The target was a putative Se/S carrier protein-like domain-containing protein from Bacteroidota.

Target sequence: MSTYIFTFESIHHVLKAEKILLSHSISFEIIPTPQDLSTNCGMVIRFSEVDTGQIKKILKEAGLNFEVFKRQQ

Starting antibody Fv, with heavy chain (HC) and light chain (LC) each numbered sequentially: VH: EVKLEESGGGLVQPGGSMKLSCATSGFNVEKYAIDWVRQSPEKGLEWVAEIIYKLGVEATYYAESVKGRFTISRDDSKRRVYLQMNTLRAEDTGIYYCTGLDLLDKVYVYWGQGTLVTVSA VL: DVVMTQTPLSLPVSLGNQASISCRSSQSLLDVLGDNYLHWYLQKPGQSPKLLIYKASNRFSGVPDRFSGSGSGTDFTLKISRVEAEDLGVYFCSQGEDFPSTFGSGTKLEIK

Backbone model:
Amino acid sequence: MSTYIFTFESIHHVLKAEKILLSHSISFEIIPTPQDLSTNCGMVIRFSEVDTGQIKKILKEAGLNFEVFKRQQ
Amino acid sequence: EVKLEESGGGLVQPGGSMKLSCATSGFNVEKYAIDWVRQSPEKGLEWVAEIIYKLGVEATYYAESVKGRFTISRDDSKRRVYLQMNTLRAEDTGIYYCTGLDLLDKVYVYWGQGTLVTVSA
Amino acid sequence: DVVMTQTPLSLPVSLGNQASISCRSSQSLLDVLGDNYLHWYLQKPGQSPKLLIYKASNRFSGVPDRFSGSGSGTDFTLKISRVEAEDLGVYFCSQGEDFPSTFGSGTKLEIK
């Protein structure tokens, strides 16, 4: 089972991403940044078992910068 | 009722330090960020710094012109937000407002009365 | 950062007449969901700014209906249908679409 964590430049960018994801009916979770990650933002967006290619495209088209970290369980 | 009240402004020499205080009350910290916005004749209204509290996470952000020199902080027990200003420059002169930024609409809903900071030799 | 350009910088008007203030942004303020993150504030003499209009056209609580906002994308207008003496001051537009928020230079409304 794979999960993906998207990190953003600020809480403002996380909130913008949230709005966009909701508009596309994409399932996600906003969580505090996991302790094993270091970001300038204290929150991240987590996805489970998804094709991140579409999500990356949607967020890039909205002008958002992000990094993606894959987790295995 | 939401109320914001600034204090701590005055005259300071270039290179000096000053600490501004903002008394806050009636504030929903999950709905509103607290921002310092300054006003000068040369640059008009200019965002300076922000403190956000959301999902148990506190984050701070700074304008490039003040990064490394200014520090925003919060003391919840005193219901105050502070702006510590170090290595002050003439271009930091202005009226400093404590503001409430609505995080959903991205708009400054609440403004304090302002406190004047003058950086002059 | 998004540059906000206001015109005119000074607007003399007779009481009872209409006033119109323009605001232009260096990039679109319309988000992918159709919201325009453009706001208007009034700073009366000796006071701090106060919110008038948010997201282009929504009047803030307590703002008289003689104030109206319009526009989308990069071009926005604030109109005052019948200027009253209490409307004197400097009007600022601002954007919230692209962090950090930025402000226009202001339009001073002067009563002839």

Every structure and every statement about binding below came from computation rather than experiment.

The first mutant combined HC E to S at position 50, LC D to Q at position 35 and LC F to L at position 99. HC E50 had hydrogen-bonded to target H12, LC F99 had rested against the same histidine, and LC D35 had formed a salt bridge with target K19. The mutant underperformed in silico, and the starting design remained the template. LC L99 still reached H12, but HC S50 lost hold of the target and LC Q35 only grazed K19, so the missing polar interactions were a likely cause.

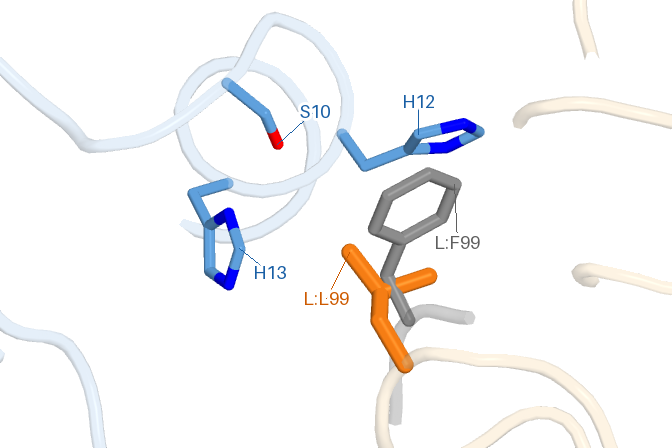
LC F to L at position 99 near target S10, H12 and H13, with the old side chain gray, the new one orange and target residues blue. Throughout, dashed lines are the polar contacts of just the one model drawn; only those that persist from model to model count as bonds in the text.

Next came HC L to D at position 55, LC V to I at position 32 and LC Y to D at position 37. HC L55 had lain against target I30 and M43, LC V32 had brushed I20 and A62, and LC Y37 had hydrogen-bonded to K19. Predicted binding was reduced. Although LC I32 settled against I20, HC D55 scarcely met M43, and K19 lost both the hydrogen bond and its salt bridge with LC D35. A short carboxylate probably made a poor cover for the nonpolar I30 and M43.

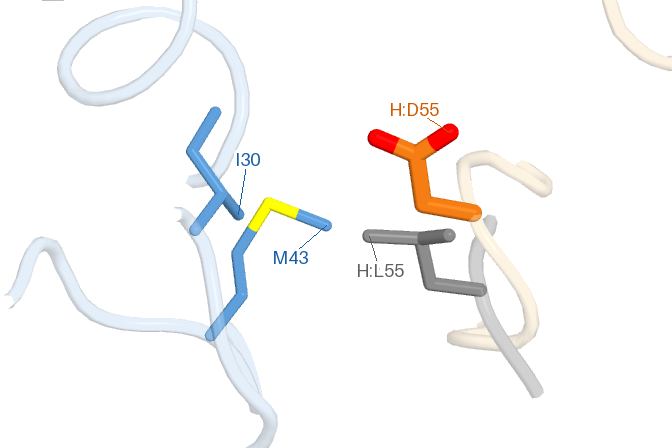
HC L to D at position 55, with target I30 and M43.

The third mutant carried HC E to Q at position 50, HC K to R at position 106 and LC Y to G at position 37. HC E50 and LC Y37 had bonded to target H12 and K19, respectively, while HC K106 had no stable partner. This combination was inferior by the score. HC Q50 and R106 both hydrogen-bonded to H12, but LC G37 made no lasting contact, and the salt bridges from LC D35 to K19 and LC E97 to K16 disappeared. Losses at these target lysines may have outweighed the gain at H12.

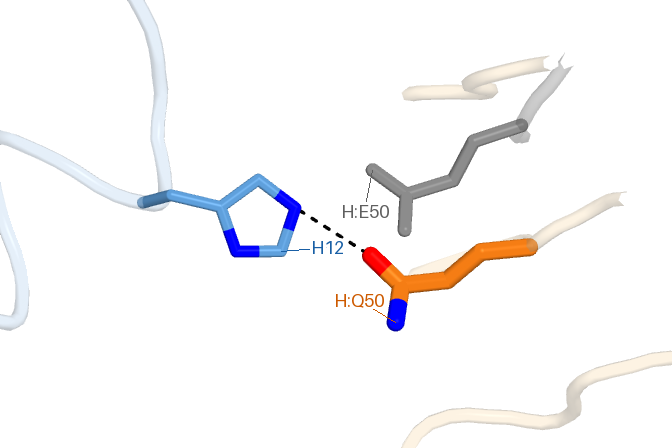
HC E to Q at position 50, with target H12.

Two substitutions in CDR-H2 followed: HC L to K at position 55, where leucine had covered target I30 and M43, and HC V to I at position 57, where valine had met G42. The pair outperformed the starting design in silico and became the template. HC K55 retained I30 and added a salt bridge to E18, while HC I57 reached M43 as well as G42. Lysine plausibly suited this site because its hydrocarbon stem could cover a nonpolar surface while its tip reached an acid, although neither substitution was tested alone.

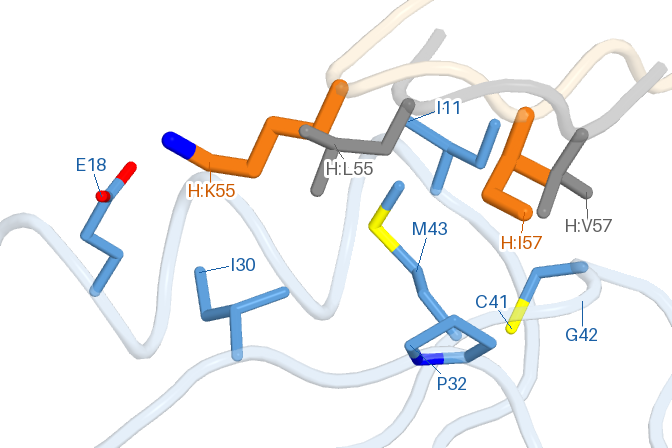
HC V to I at position 57 and L to K at position 55, with target E18, I30, G42 and M43.

HC A to S at position 59 was then paired with LC F to Y at position 99. The alanine had sat against target I11 and the phenylalanine against H12. Predicted binding was greatly reduced. LC Y99 stayed on H12, but HC S59 hardly touched I11, and both the HC K55 salt bridge to E18 and an HC Y61 hydrogen bond to the N40 backbone were lost. The added hydroxyl groups may have fitted poorly in snug sites and shifted the surrounding interface.

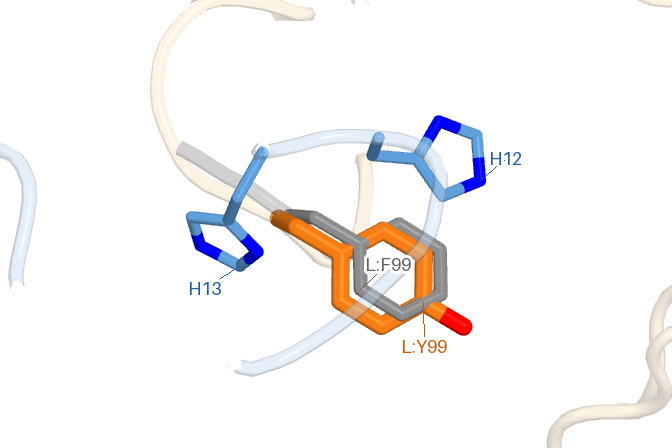
LC F to Y at position 99, with target H12 and H13.

The sixth mutant had a single substitution, HC K to S at position 54, where the lysine lay against target L15. It was computed to be favorable and was carried forward. HC S54 only skimmed I11, L15 and M43, but the neighboring HC K55 now extended over L15 and M43. The smaller residue apparently made room for its neighbor, a benefit that came despite the loss of the LC D35 salt bridge to K19.

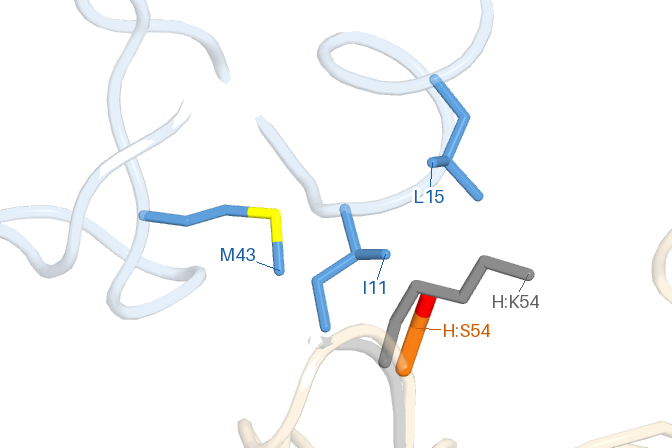
HC K to S at position 54, with target I11, L15 and M43.

In this template, HC K106 of CDR-H3 sat near the like charge of target K19, and HC K to D at position 106 was tested alone. Predicted binding was essentially unchanged, so the template was retained. HC D106 made only a glancing contact with H12. Removing the apparent repulsion seemed to offer little without a firm new interaction.

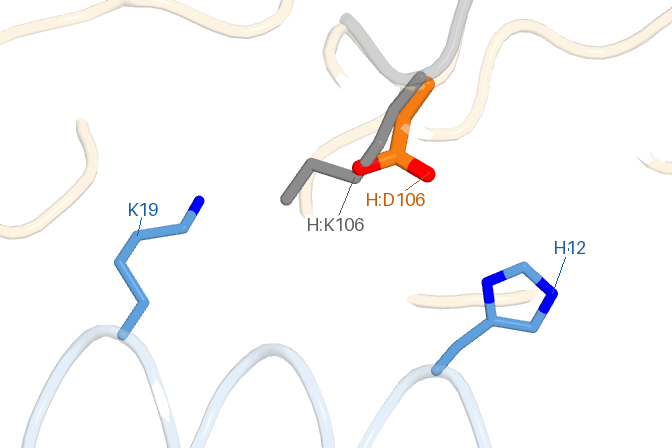
HC K to D at position 106, with target H12 and K19.

The next mutant joined HC S to D at position 54, HC L to V at position 103 and LC D to E at position 31. HC S54 had skimmed target I11, L15 and M43, HC L103 had brushed H12, and LC D31 had formed a salt bridge with K19. The set was predicted to be harmful. HC D54 took over the L15 contact from HC K55, HC V103 merely grazed L15, and LC E31 lost the salt bridge despite keeping its charge. Placing an acid against leucine and lengthening the partner of K19 could each have contributed.

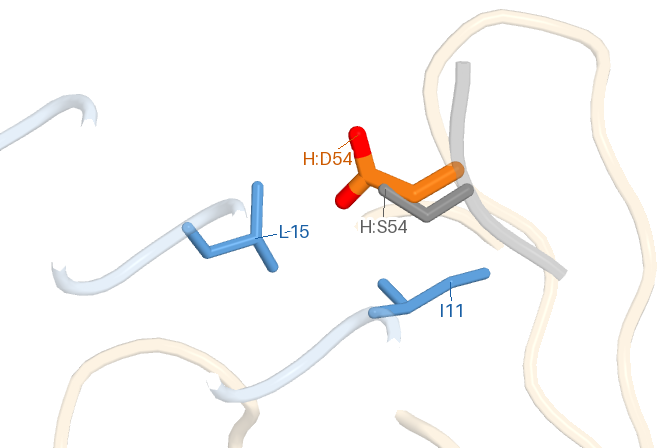
HC S to D at position 54, with target I11 and L15.

HC K to D at position 106 returned alongside LC V to G at position 32 and LC E to Q at position 97. HC K106 had been close to target K19, LC V32 had rested on I20, and LC E97 had formed a salt bridge with K16. Superior by the score, this mutant became the template. HC D106 now hydrogen-bonded to H12 and took over the K16 salt bridge, with LC Q97 lying along that lysine. LC G32 largely withdrew from I20, which LC L33 now met. The LC G96 backbone bonded to K16 and LC D98 to H13, while LC D31 released K19. Because the aspartate alone had been neutral, the gain probably depended on one or both LC substitutions.

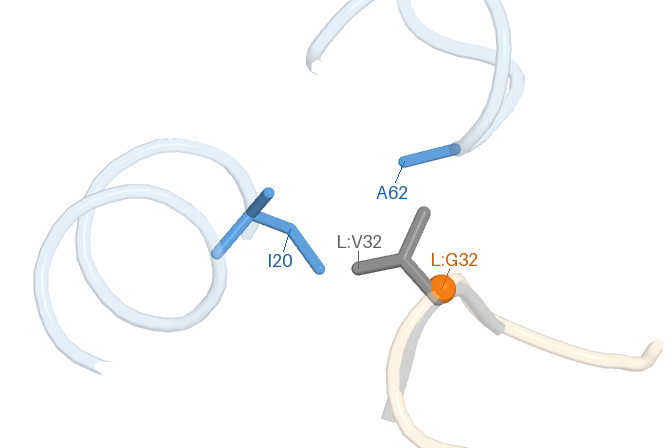
LC V to G at position 32, with target I20 and A62 and the earlier binder superimposed on the mutant's pose.

The tenth mutant introduced HC S to L at position 54 and LC G to M at position 32. The serine had only light contact with target I11, L15 and M43, as did the glycine with I20 and A62. The substitutions were computed to be unfavorable. HC L54 pressed against L15 and M43, and LC M32 against I20 and A62, but HC K55 lost its salt bridge to E18, HC I52 left H12, and HC Y61 lost its bond to N40. Filling these spaces seemed to displace more useful contacts.

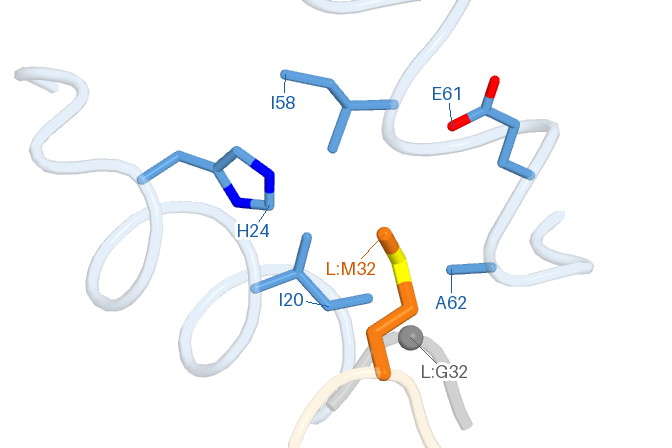
LC G to M at position 32, with target I20, H24, E61 and A62.

Three HC substitutions were then made together: E to Y at position 50, I to L at position 52 and A to L at position 59. HC E50 had bonded to target H12, HC I52 had contacted I11 and H12, and HC A59 had met I11. The mutant underperformed severely in silico. No reliable binding arrangement emerged, so the contacts could not explain the result, although crowding around I11 and H12 was plausible.

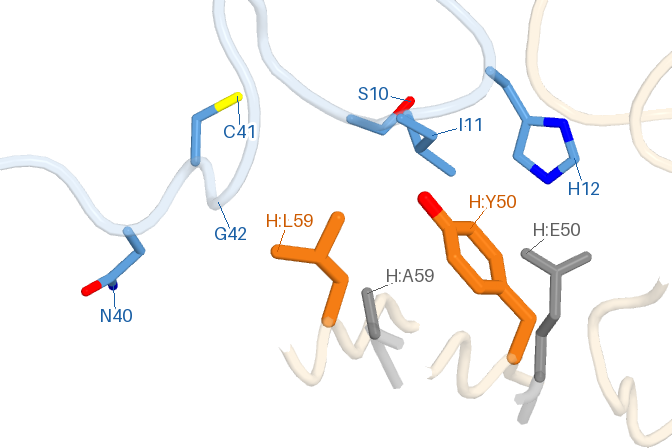
HC A to L at position 59 and E to Y at position 50, with target S10, I11, H12 and N40.

Another mutant restored two starting residues, through HC I to V at position 57 and LC G to V at position 32, and added LC F to L at position 99. The outgoing residues had, respectively, covered target G42 and M43, brushed I20 and A62, and rested on H12. It was inferior by the score. All three replacements contacted those same partners, yet HC D106 lost its bonds to H12 and K16, and LC L33 left S23. The cost therefore appeared to be indirect.

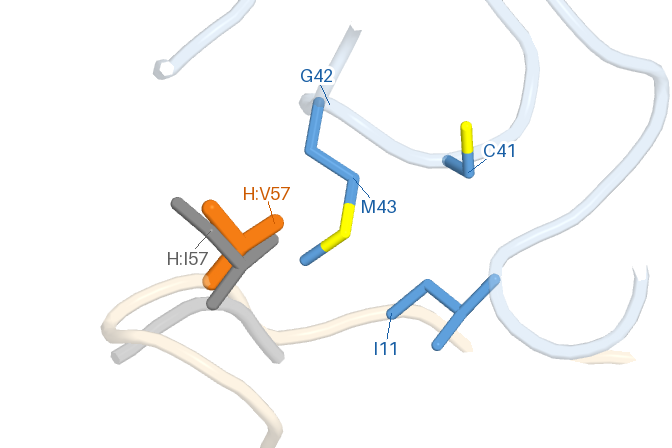
HC I to V at position 57, with target I11, G42 and M43.

The thirteenth mutant altered only the HC, with I to Y at position 52, S to T at position 54 and D to L at position 106. HC I52 had lain against target I11 and H12, HC S54 had skimmed the patch around L15, and HC D106 had bonded to H12 and K16. The combination was predicted to be very harmful. The complex could not be modelled with confidence, leaving bulk near I11 and the loss of the acid as possible but unconfirmed causes.

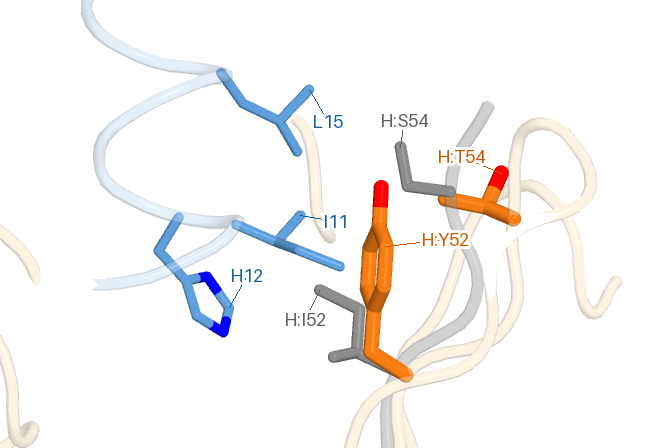
HC I to Y at position 52 and S to T at position 54, superimposed on the template's pose, with target I11, H12 and L15.

HC K to D at position 55 was next combined with HC I to E at position 57 and LC G to N at position 96. HC K55 had spanned target L15, I30 and M43 and paired with E18, HC I57 had covered G42 and M43, and the LC G96 backbone had bonded to K16. Predicted binding was sharply reduced. HC E57 kept the isoleucine's contacts, but HC D55 faced the like charge of E18, and LC N96 only grazed K16. Turning an attraction into a repulsion while uncovering the nonpolar patch was probably costly.

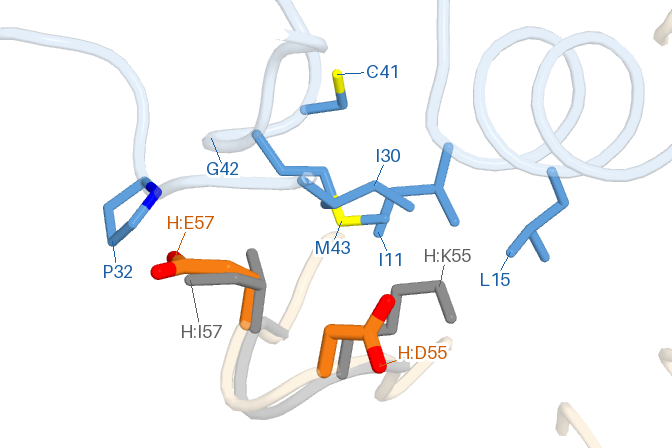
HC I to E at position 57 and K to D at position 55, with target L15, I30, G42 and M43.

The following mutant carried HC E to N at position 50, LC G to W at position 32 and LC F to T at position 99. HC E50 and LC F99 had both engaged target H12, while LC G32 had lightly met I20 and A62. It was far inferior by the score. LC W32 reached H24 and E61, and LC T99 hydrogen-bonded to H12, but HC N50 and I52 lost that histidine and HC D106 lost its K16 salt bridge. New contacts at the rim apparently could not offset disruption at the center.

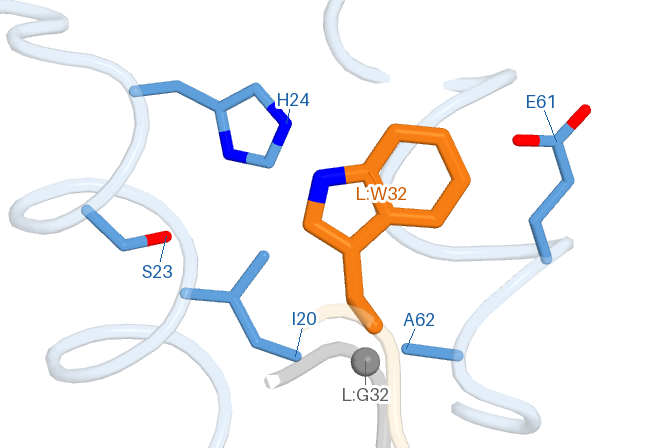
LC G to W at position 32, with target I20, H24, E61 and A62.

HC S to Y at position 54, I to V at position 57 and D to R at position 106 were tested together. The serine had skimmed target I11, L15 and M43, the isoleucine had covered G42 and M43, and the aspartate had bonded to H12 and K16. This mutant underperformed in silico. HC V57 preserved its contacts, and HC Y54 filled the nonpolar patch and hydrogen-bonded to E18, but HC K55 lost E18 and M43. HC R106 placed a positive charge beside K16. Competition between neighbors and charge repulsion likely outweighed the restored salt bridges from LC D31 and D35 to K19.

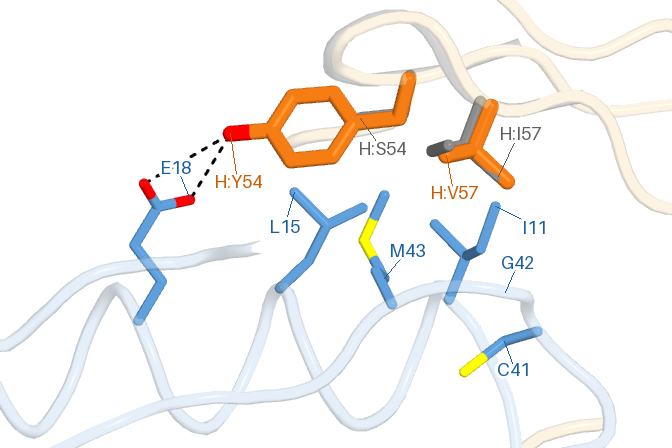
HC I to V at position 57 and S to Y at position 54, with target I11, L15, E18, G42 and M43.

HC I to E at position 57 was also paired with HC L to D at position 104. The isoleucine had contacted target G42 and M43, and the leucine's backbone had hydrogen-bonded to K19. The pair was predicted to be harmless but brought no clear gain, and the template was kept. Both replacements preserved these contacts, although HC D106 lost its bond to H12. A backbone bond need not depend on the side chain, and the stem of glutamate could plausibly stand in for isoleucine.

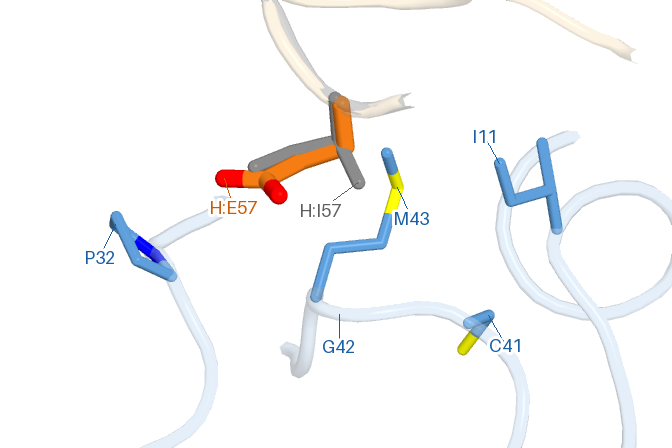
HC I to E at position 57, with target P32, G42 and M43.

The best design overall was the ninth mutant, which was far superior to the starting design by the score and had a confidently predicted interface. It differed from the start at HC S54, K55, I57 and D106 and at LC G32 and Q97.

Final sequence: VH: EVKLEESGGGLVQPGGSMKLSCATSGFNVEKYAIDWVRQSPEKGLEWVAEIIYSKGIEATYYAESVKGRFTISRDDSKRRVYLQMNTLRAEDTGIYYCTGLDLLDDVYVYWGQGTLVTVSA VL: DVVMTQTPLSLPVSLGNQASISCRSSQSLLDGLGDNYLHWYLQKPGQSPKLLIYKASNRFSGVPDRFSGSGSGTDFTLKISRVEAEDLGVYFCSQGQDFPSTFGSGTKLEIK

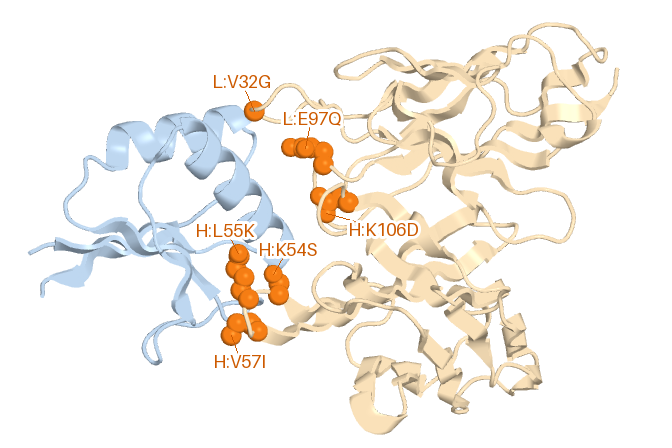
The whole final complex, with the target pale blue, the binder pale orange and side chains that differ from the start shown as orange spheres.

Taken together, the predictions favored a binder that enclosed target I11 and H12 with HC E50 as a hydrogen-bonding partner, nonpolar HC I52 and LC F99, and a small HC A59. HC Y61 bonded to the backbone of the adjoining target residues I11 and N40. The patch formed by L15, I30 and M43, with E18 beside it, suited a long, positively charged side chain at HC 55 next to a small one at HC 54. Target K16 was best served by an acid at HC 106 in the company of LC G96 and Q97. K19 was held by LC Y37, LC L33 and the HC 104 backbone, while its salt bridges proved dispensable. HC 57 and 104 appeared more tolerant of substitution.

The predictions argued against an acid at HC 55, a positive charge beside K16, bulky residues at HC 54 or LC 32, and disturbance of the residues around I11 and H12, although most of this evidence came from combined substitutions. Above all, they favored side chains that left their neighbors room to reach the target over those that simply added contacts of their own.